Designing a minibinder against the UPF0125 protein WM2015_1838

The surface that this binder covers has three parts: strands carrying both charged and nonpolar side chains, the loops beside them, and a long helix. It belongs to the UPF0125 protein WM2015_1838 from Gammaproteobacteria, and the sequence shown may be one domain of that protein.

Target: MVADSSYIAVEVVAGSAEAQQLVSLKLPAGATVAEAVALARLDERLPELGLDPECVGIFGKRCRPEQMLSDGDRVELYRPLRADPKVVRRELAELAKAQKAAEKKGPASDQGS

Starting binder, with 63 residues and three helices: QPDWEPAQAVLAEFLIMVKNGDLKRDRLERLIKELERLKKEYGDEDAKEFADKLIKAVEAAMR

Folding the sequences together gives this model.
Amino acid sequence: MVADSSYIAVEVVAGSAEAQQLVSLKLPAGATVAEAVALARLDERLPELGLDPECVGIFGKRCRPEQMLSDGDRVELYRPLRADPKVVRRELAELAKAQKAAEKKGPASDQGS
Amino acid sequence: QPDWEPAQAVLAEFLIMVKNGDLKRDRLERLIKELERLKKEYGDEDAKEFADKLIKAVEAAMR
């Protein structure tokens, strides 16, 4: 059998309103979410977030770490958070700042309503 | 799980895109589809409100 030498491109993202990281990886076809998470090392880059390699998803859908990746997947590594009004309020404040920054920075992206 | 963890991951990605000045329309559209699905799945009103505000922010960035 000819060994499969094809590669896939995936992303791994984690963060909070205060600190975020996205890592792009090239992995052999057949790679799993767990392998992408291990290679991204976001738990080391964002140690204060308490990221849990068992708490993962793809494109907003929670999945098992054993799930096989497809080319173009965006893997998410979650903080096991409960909804907390203080956290939500902080997240919304950062969102409002980011929205205003996007409106200023990218006029081609924001043409008004 | 009752938490809005996936919506927080979308927030993280959106913030990265804004910081980098890389507001690609196709990626922003995907984020909106993810958030609309999540909003339907959430039972918690605070999580729904968060998702809705995030949708509006992403939509504004697409214009």

Every structure and binding change here is a computer prediction, not a laboratory observation. Mutations are always in the binder, and each mutant is compared with the working design, the best one so far.

1. Binder A12 rests on target G15 and Q20, binder F14 on target L95, and binder V10 grazes target R74, while binder M62 has no steady partner. How does V10D+A12S+F14M+M62N compare with the starting design? Prediction: it falls far short. No reliable pose emerges. Making helix 1 more polar may spoil its packing, but the four mutations cannot be judged separately.

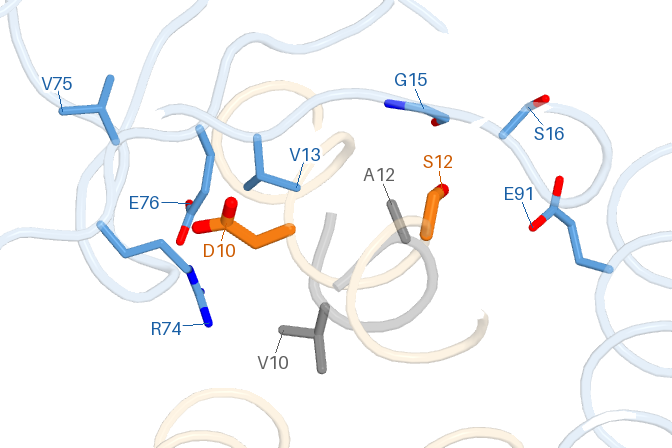
V10D and A12S, overlaid on the earlier pose near target G15, R74 and E76, with old side chains gray, new ones orange and target residues blue. These views use one predicted model apiece and draw its polar contacts as dashes; some don't hold up in repeat predictions, and the text doesn't count them.

2. Binder E5 touches target Y78 and hydrogen-bonds to the backbone of target L81. In helix 2, binder R27, R30 and L31 respectively form a salt bridge with target E11, pack against target F59 and brush target R74. What is the binding outcome of E5K+R27G+R30K+L31V? Prediction: a large reduction. The complex cannot be placed with confidence. Glycine cannot keep the salt bridge and tends to destabilize helices, so R27G is one plausible contributor.

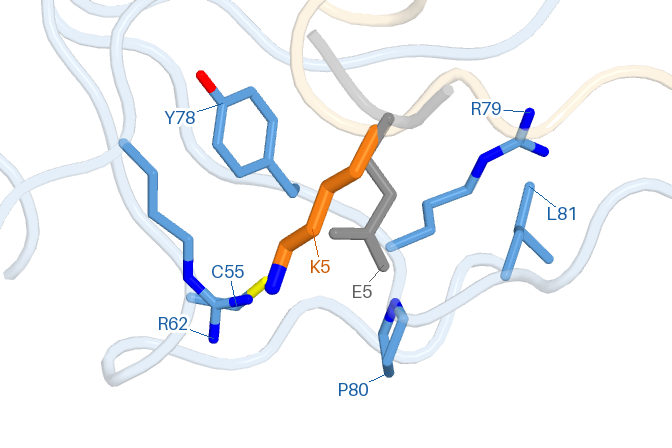
E5K, overlaid on the earlier pose near target R62, Y78 and L81.

3. Binder D3, in the opening loop, has no consistent contact with the target. Would D3N hurt the binder's grip? Prediction: no, binding should hold steady. The asparagine just reaches target R62, and binder E5 loses its hydrogen bond to the target backbone. The charge at position 3 seems to contribute little in this design.

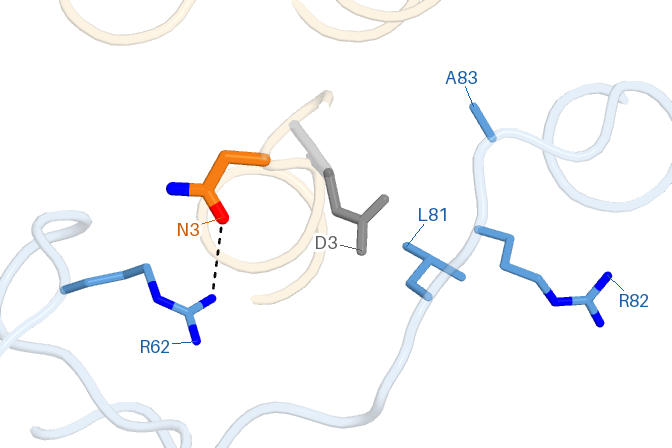
D3N near target R62, L81 and R82.

4. Binder E5 still lies against target Y78 and bonds to the backbone of target L81. Does the E5G mutant bind more tightly than the working design? Prediction: yes, it does. Glycine only skims target R62 and Y78, so its own contacts do not explain the gain. Removing the side chain may let the start of helix 1 settle better against the target loops. E5G is carried forward.

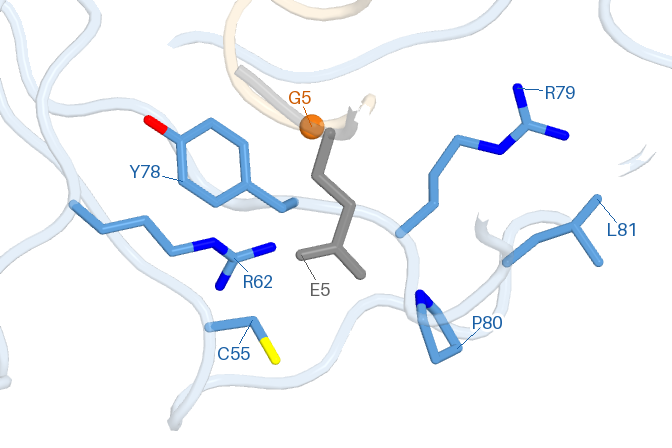
E5G near target R62, Y78 and L81.

5. Binder A60, late in helix 3, meets target Q99 and E103. Can we order A60V without worrying about losing binding? Prediction: yes, binding should stay about the same. Valine meets the same two residues, and its extra carbons apparently gain little from these polar partners. Alanine stays.

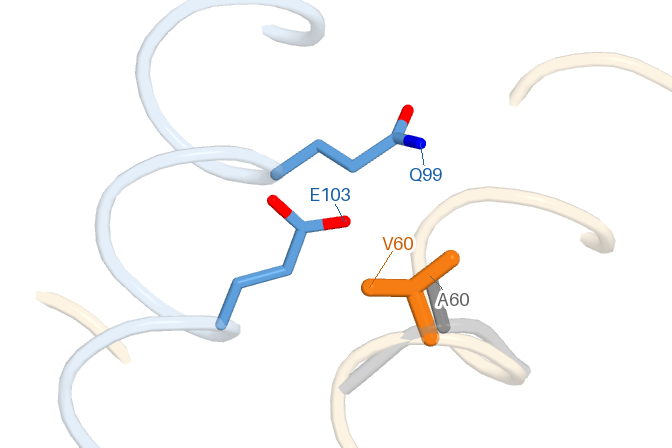
A60V beside target Q99 and E103.

6. Binder Q1 brushes target R82, and binder Q8 hydrogen-bonds to target E91. Binder A9 sits against target E76 and Y78, and binder K53 against target L92. Where does Q1M+Q8E+A9L+K53R stand relative to the working design? Prediction: far below it. There is no dependable pose to inspect. Leucine may be too bulky for the alanine's site, though any of the four mutations could contribute.

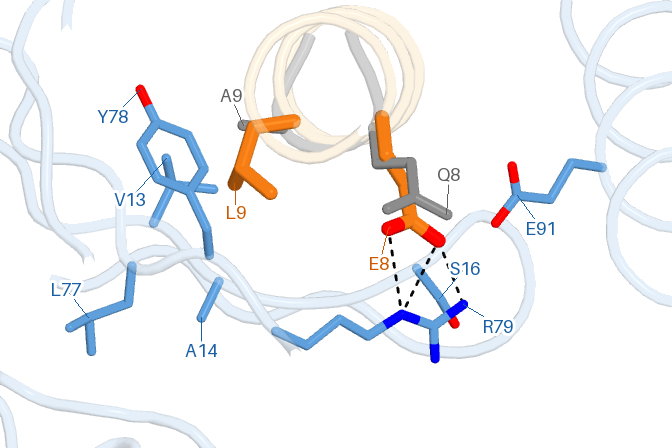
A9L and Q8E near target Y78, R79 and E91.

7. Binder E13, in helix 1, packs against target L22 and forms a salt bridge with target R74, but also lies near the negative target E11. What does E13T do to binding? Prediction: an improvement. Threonine gives up the salt bridge yet still packs against R74. Relief from repulsion probably outweighs the lost attraction, so a salt bridge has to be judged along with its neighbors. E13T joins the working design.

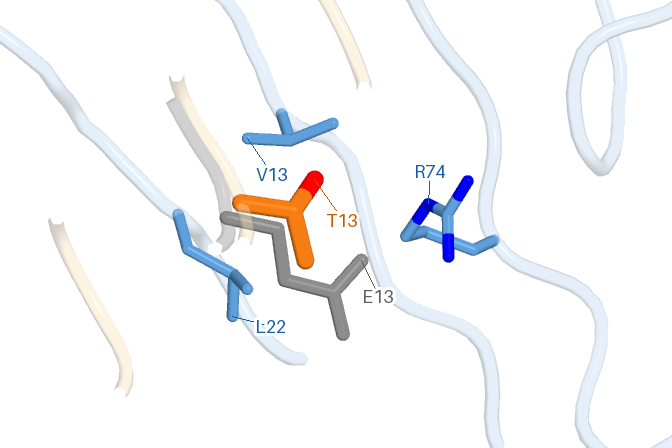
E13T beside target V13, L22 and R74.

8. Binder K19, in helix 1, makes only glancing contact with target Q20 and K105. Would K19R weaken the binder's hold? Prediction: no, it should be about as firm. Arginine hydrogen-bonds to target Q20, while binder D3 loses its packing against target R62. The changes may cancel, or the new bond may offer little over bonding to water. Lysine stays.

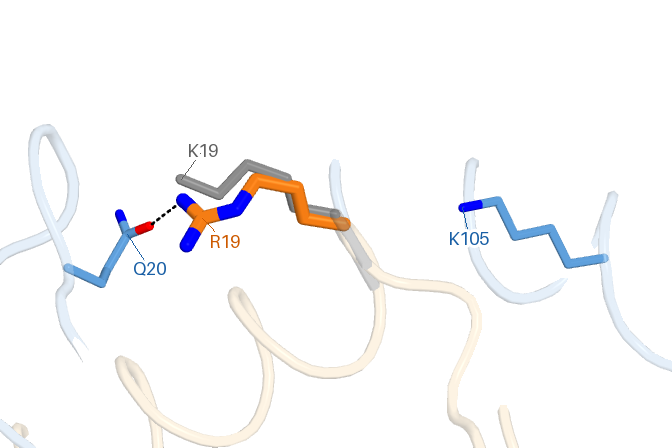
K19R near target Q20 and K105.

9. Binder D3 now forms a salt bridge with target R62, and binder R37 lies against the similarly charged target K61. Binder F14 and K53 pack against target L95 and L92, respectively. Is D3F+F14V+R37L+K53E a tighter binder? Prediction: no, it is much weaker. The binder shifts position, F3 and L37 find no steady partners, and E53 hardly reaches target L92. Binder V14 keeps target L95, but binder L54 loses it. Removing one repulsion evidently cannot offset the combined losses.

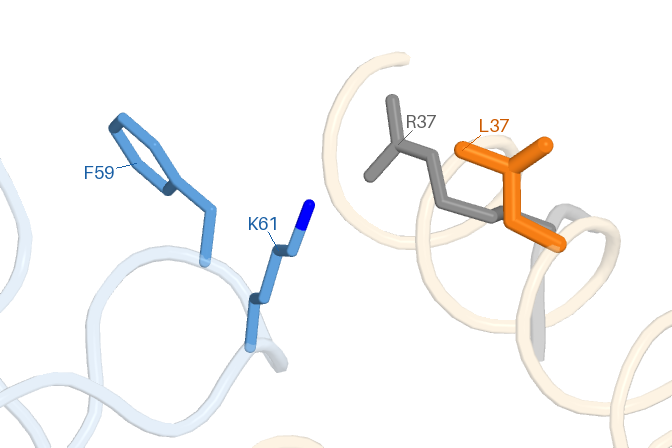
R37L near target F59 and K61.

10. Binder D3 is still paired with target R62, a contact absent from the starting design. Is D3N safe to order on this background? Prediction: no, binding likely drops. Neutral asparagine only grazes R62. Binder A57 also loses target Q99, although binder D46 gains a salt bridge with target R89. A mutation that was harmless in mutant 3 now carries a cost, probably because there is a charge pair to break.

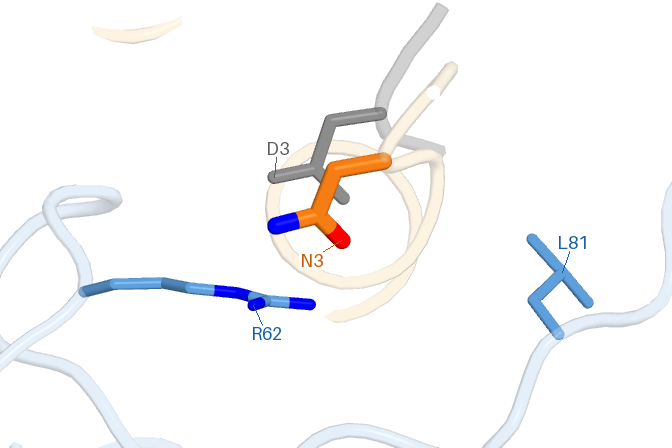
D3N near target R62 and L81.

11. Binder I16, in helix 1, lies across the target strand at Q20, Q21 and L22. How does I16L compare with the working design? Prediction: it matches it closely. Leucine covers the same three residues, suggesting that this site accepts either shape of a medium-sized nonpolar side chain. Isoleucine stays.

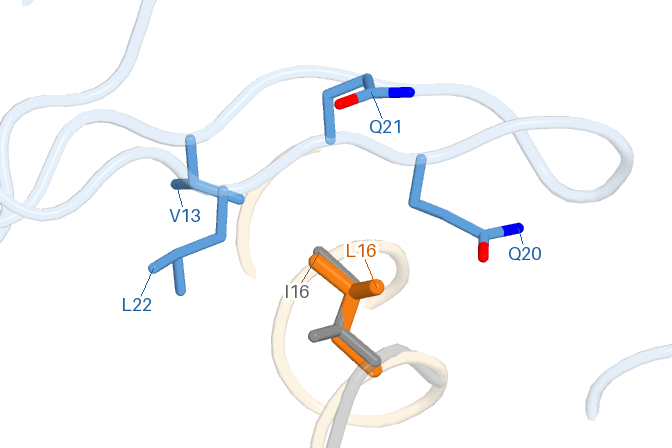
I16L beside target Q20, Q21 and L22.

12. Binder A9 lies where helix 1 meets target E76 and Y78. What is the outcome of A9W? Prediction: a large reduction in binding. The mutant has no convincing pose, and here one mutation is responsible. The helix probably runs too close to the target to admit tryptophan, which also fits the result for leucine in mutant 6.

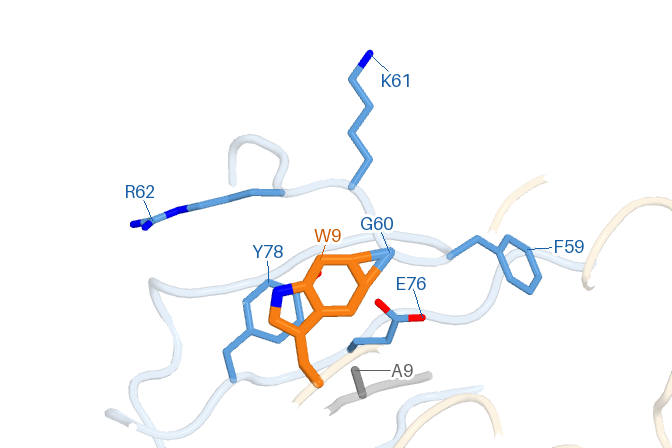
A9W near target F59, E76 and Y78.

13. Binder Q1 and D46 have no steady partners, binder Q8 lightly touches target R79, V87 and E91, and binder L54 packs against target L95. Would Q1S+Q8E+D46L+L54Y hurt the grip? Prediction: no, it would improve it greatly. Binder Y54 spans V88, E91, L92 and L95 on the target helix and hydrogen-bonds to E91. Binder E8 forms a salt bridge with target R79 and packs against target G15, S16, L81 and E91, despite sharing the charge of E91. Binder S1 meets target R82, and binder L46 brushes target P85. Binder P2 and W4 gain backbone hydrogen bonds to target A83 and L81, respectively, though a few packing contacts elsewhere disappear. Broader helix coverage and a secured N-terminus may explain the gain, but no mutation can claim it alone. All four are carried forward, including Q8E, which was also in mutant 6.

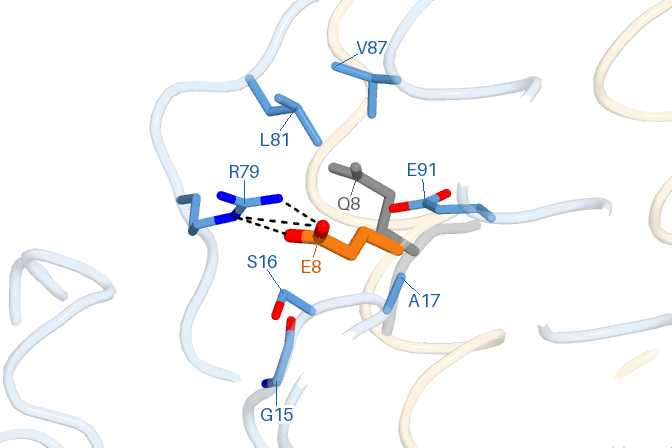
Q8E among target G15, S16, R79, L81 and E91.

14. Binder A57, in helix 3, rests on target L95. Does A57M bind more tightly than the new working design? Prediction: no, binding is weaker. Methionine contacts target A96 and Q99 instead. Far away, binder S1 and P2 let go of target R82 and A83, while binder E8 gains a salt bridge with R82. The longer side chain may nudge the binder enough to loosen its N-terminus.

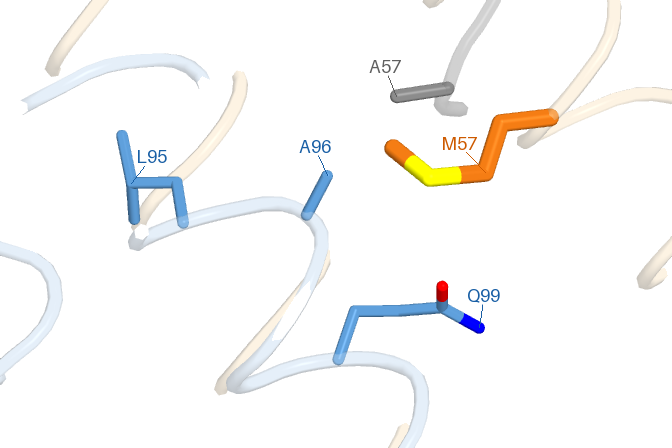
A57M near target L95, A96 and Q99.

15. Binder G5 skims target Y78, R79 and L81, binder A9 meets target E76 and Y78, and binder L23 touches target A102. Binder E34 packs against target F59 and pairs with target R74, close to the negative target E76. Can we order G5L+A9G+L23Q+E34Q without risking binding? Prediction: no, binding likely drops sharply. No trustworthy pose is found. Crowding at position 5, lost packing at 9 and 23, and a broken salt bridge at 34 are all possible causes.

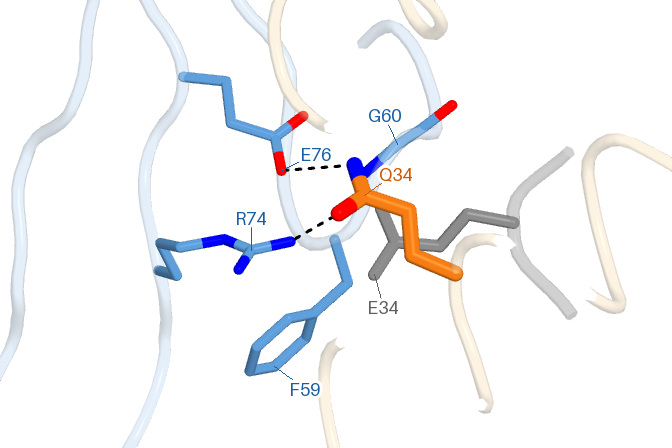
E34Q near target F59, R74 and E76.

16. Binder F14 packs against target L95, and binder L15 against target Q20 and E94. Binder F50 covers target A83, D84, P85 and V88, while binder Y54 spans the target helix from V88 to L95. How does F14M+L15F+F50M+Y54E measure up? Prediction: it falls far short. The binder moves, and its first two residues release the target loop. Binder F15 and M50 reach target L95 and L92, respectively, but binder M14 and E54 scarcely touch the target. Losing three aromatic rings, one to a charge, probably suits this nonpolar patch poorly.

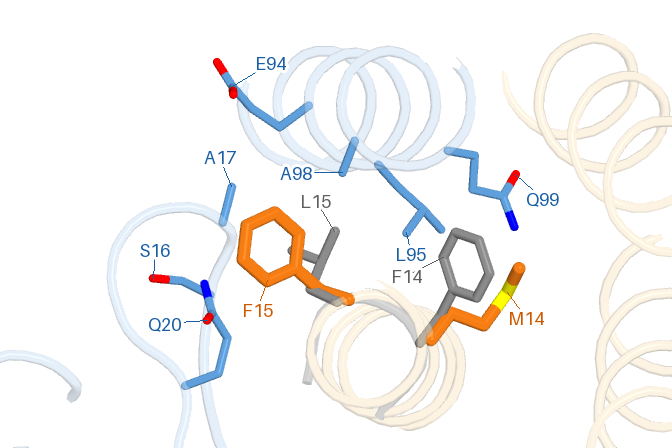
L15F and F14M near target Q20, L95, A98 and Q99.

17. Binder W4 packs against target L81, R82, A83 and V88, and hydrogen-bonds to target E91 and the backbone of L81. What happens to binding with W4V? Prediction: a reduction. Valine only brushes target R82. Binder E8 loses target G15 and S16, and binder L11 loses target E91, although binder V18 gains target A102. Tryptophan's broad ring probably braces this end of helix 1. It stays.

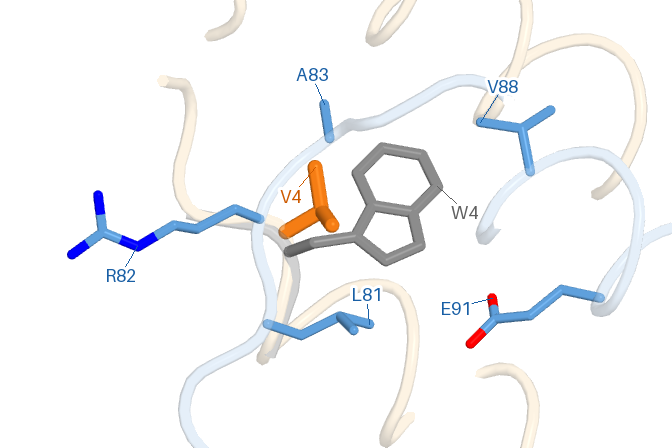
W4V near target L81, R82, A83, V88 and E91.

The best design overall is mutant 13, which carries Q1S+E5G+Q8E+E13T+D46L+L54Y relative to the start. It is predicted to bind far better, with a confidently modelled interface.

Final binder: SPDWGPAEAVLATFLIMVKNGDLKRDRLERLIKELERLKKEYGDELAKEFADKYIKAVEAAMR

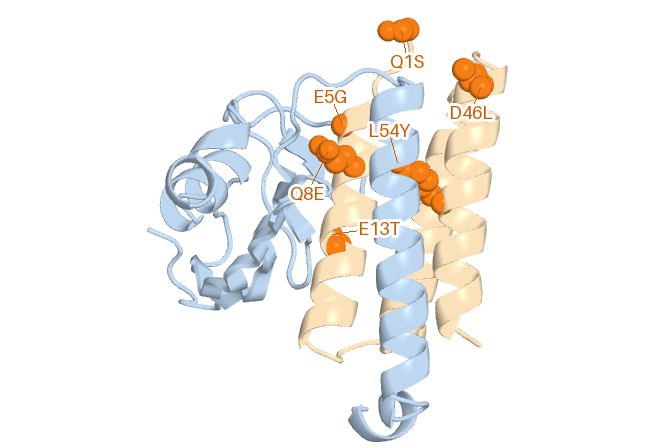
The final complex, with the target pale blue, the binder pale orange and side chains that differ from the start as orange spheres.

What does this target want? The predictions favor broad aromatic cover from its loop at L81 to its helix at L95. Binder W4 has direct support from a single mutation, whereas the case for binder F14, F50 and Y54 rests on contacts and combined mutations. Backbone hydrogen bonds from binder P2 and W4 help fasten that loop.

Where the binder approaches closely, the predictions favor small side chains: glycine at 5, and alanine at 9 and 57. Binder position 16 accepts isoleucine or leucine, and the conservative swaps at 19 and 60 make little difference.

Charge depends on the neighborhood. The favored design pairs binder D3, E8 and E34 with target R62, R79 and R74, respectively, and binder R27 with target E11, though only the first pair is tested alone. At binder position 13, near target E11, neutral threonine is preferred to glutamate. The predictions argue against restoring that acid, adding bulk at 9 or 57, shrinking W4, or neutralizing D3 once its salt bridge has formed.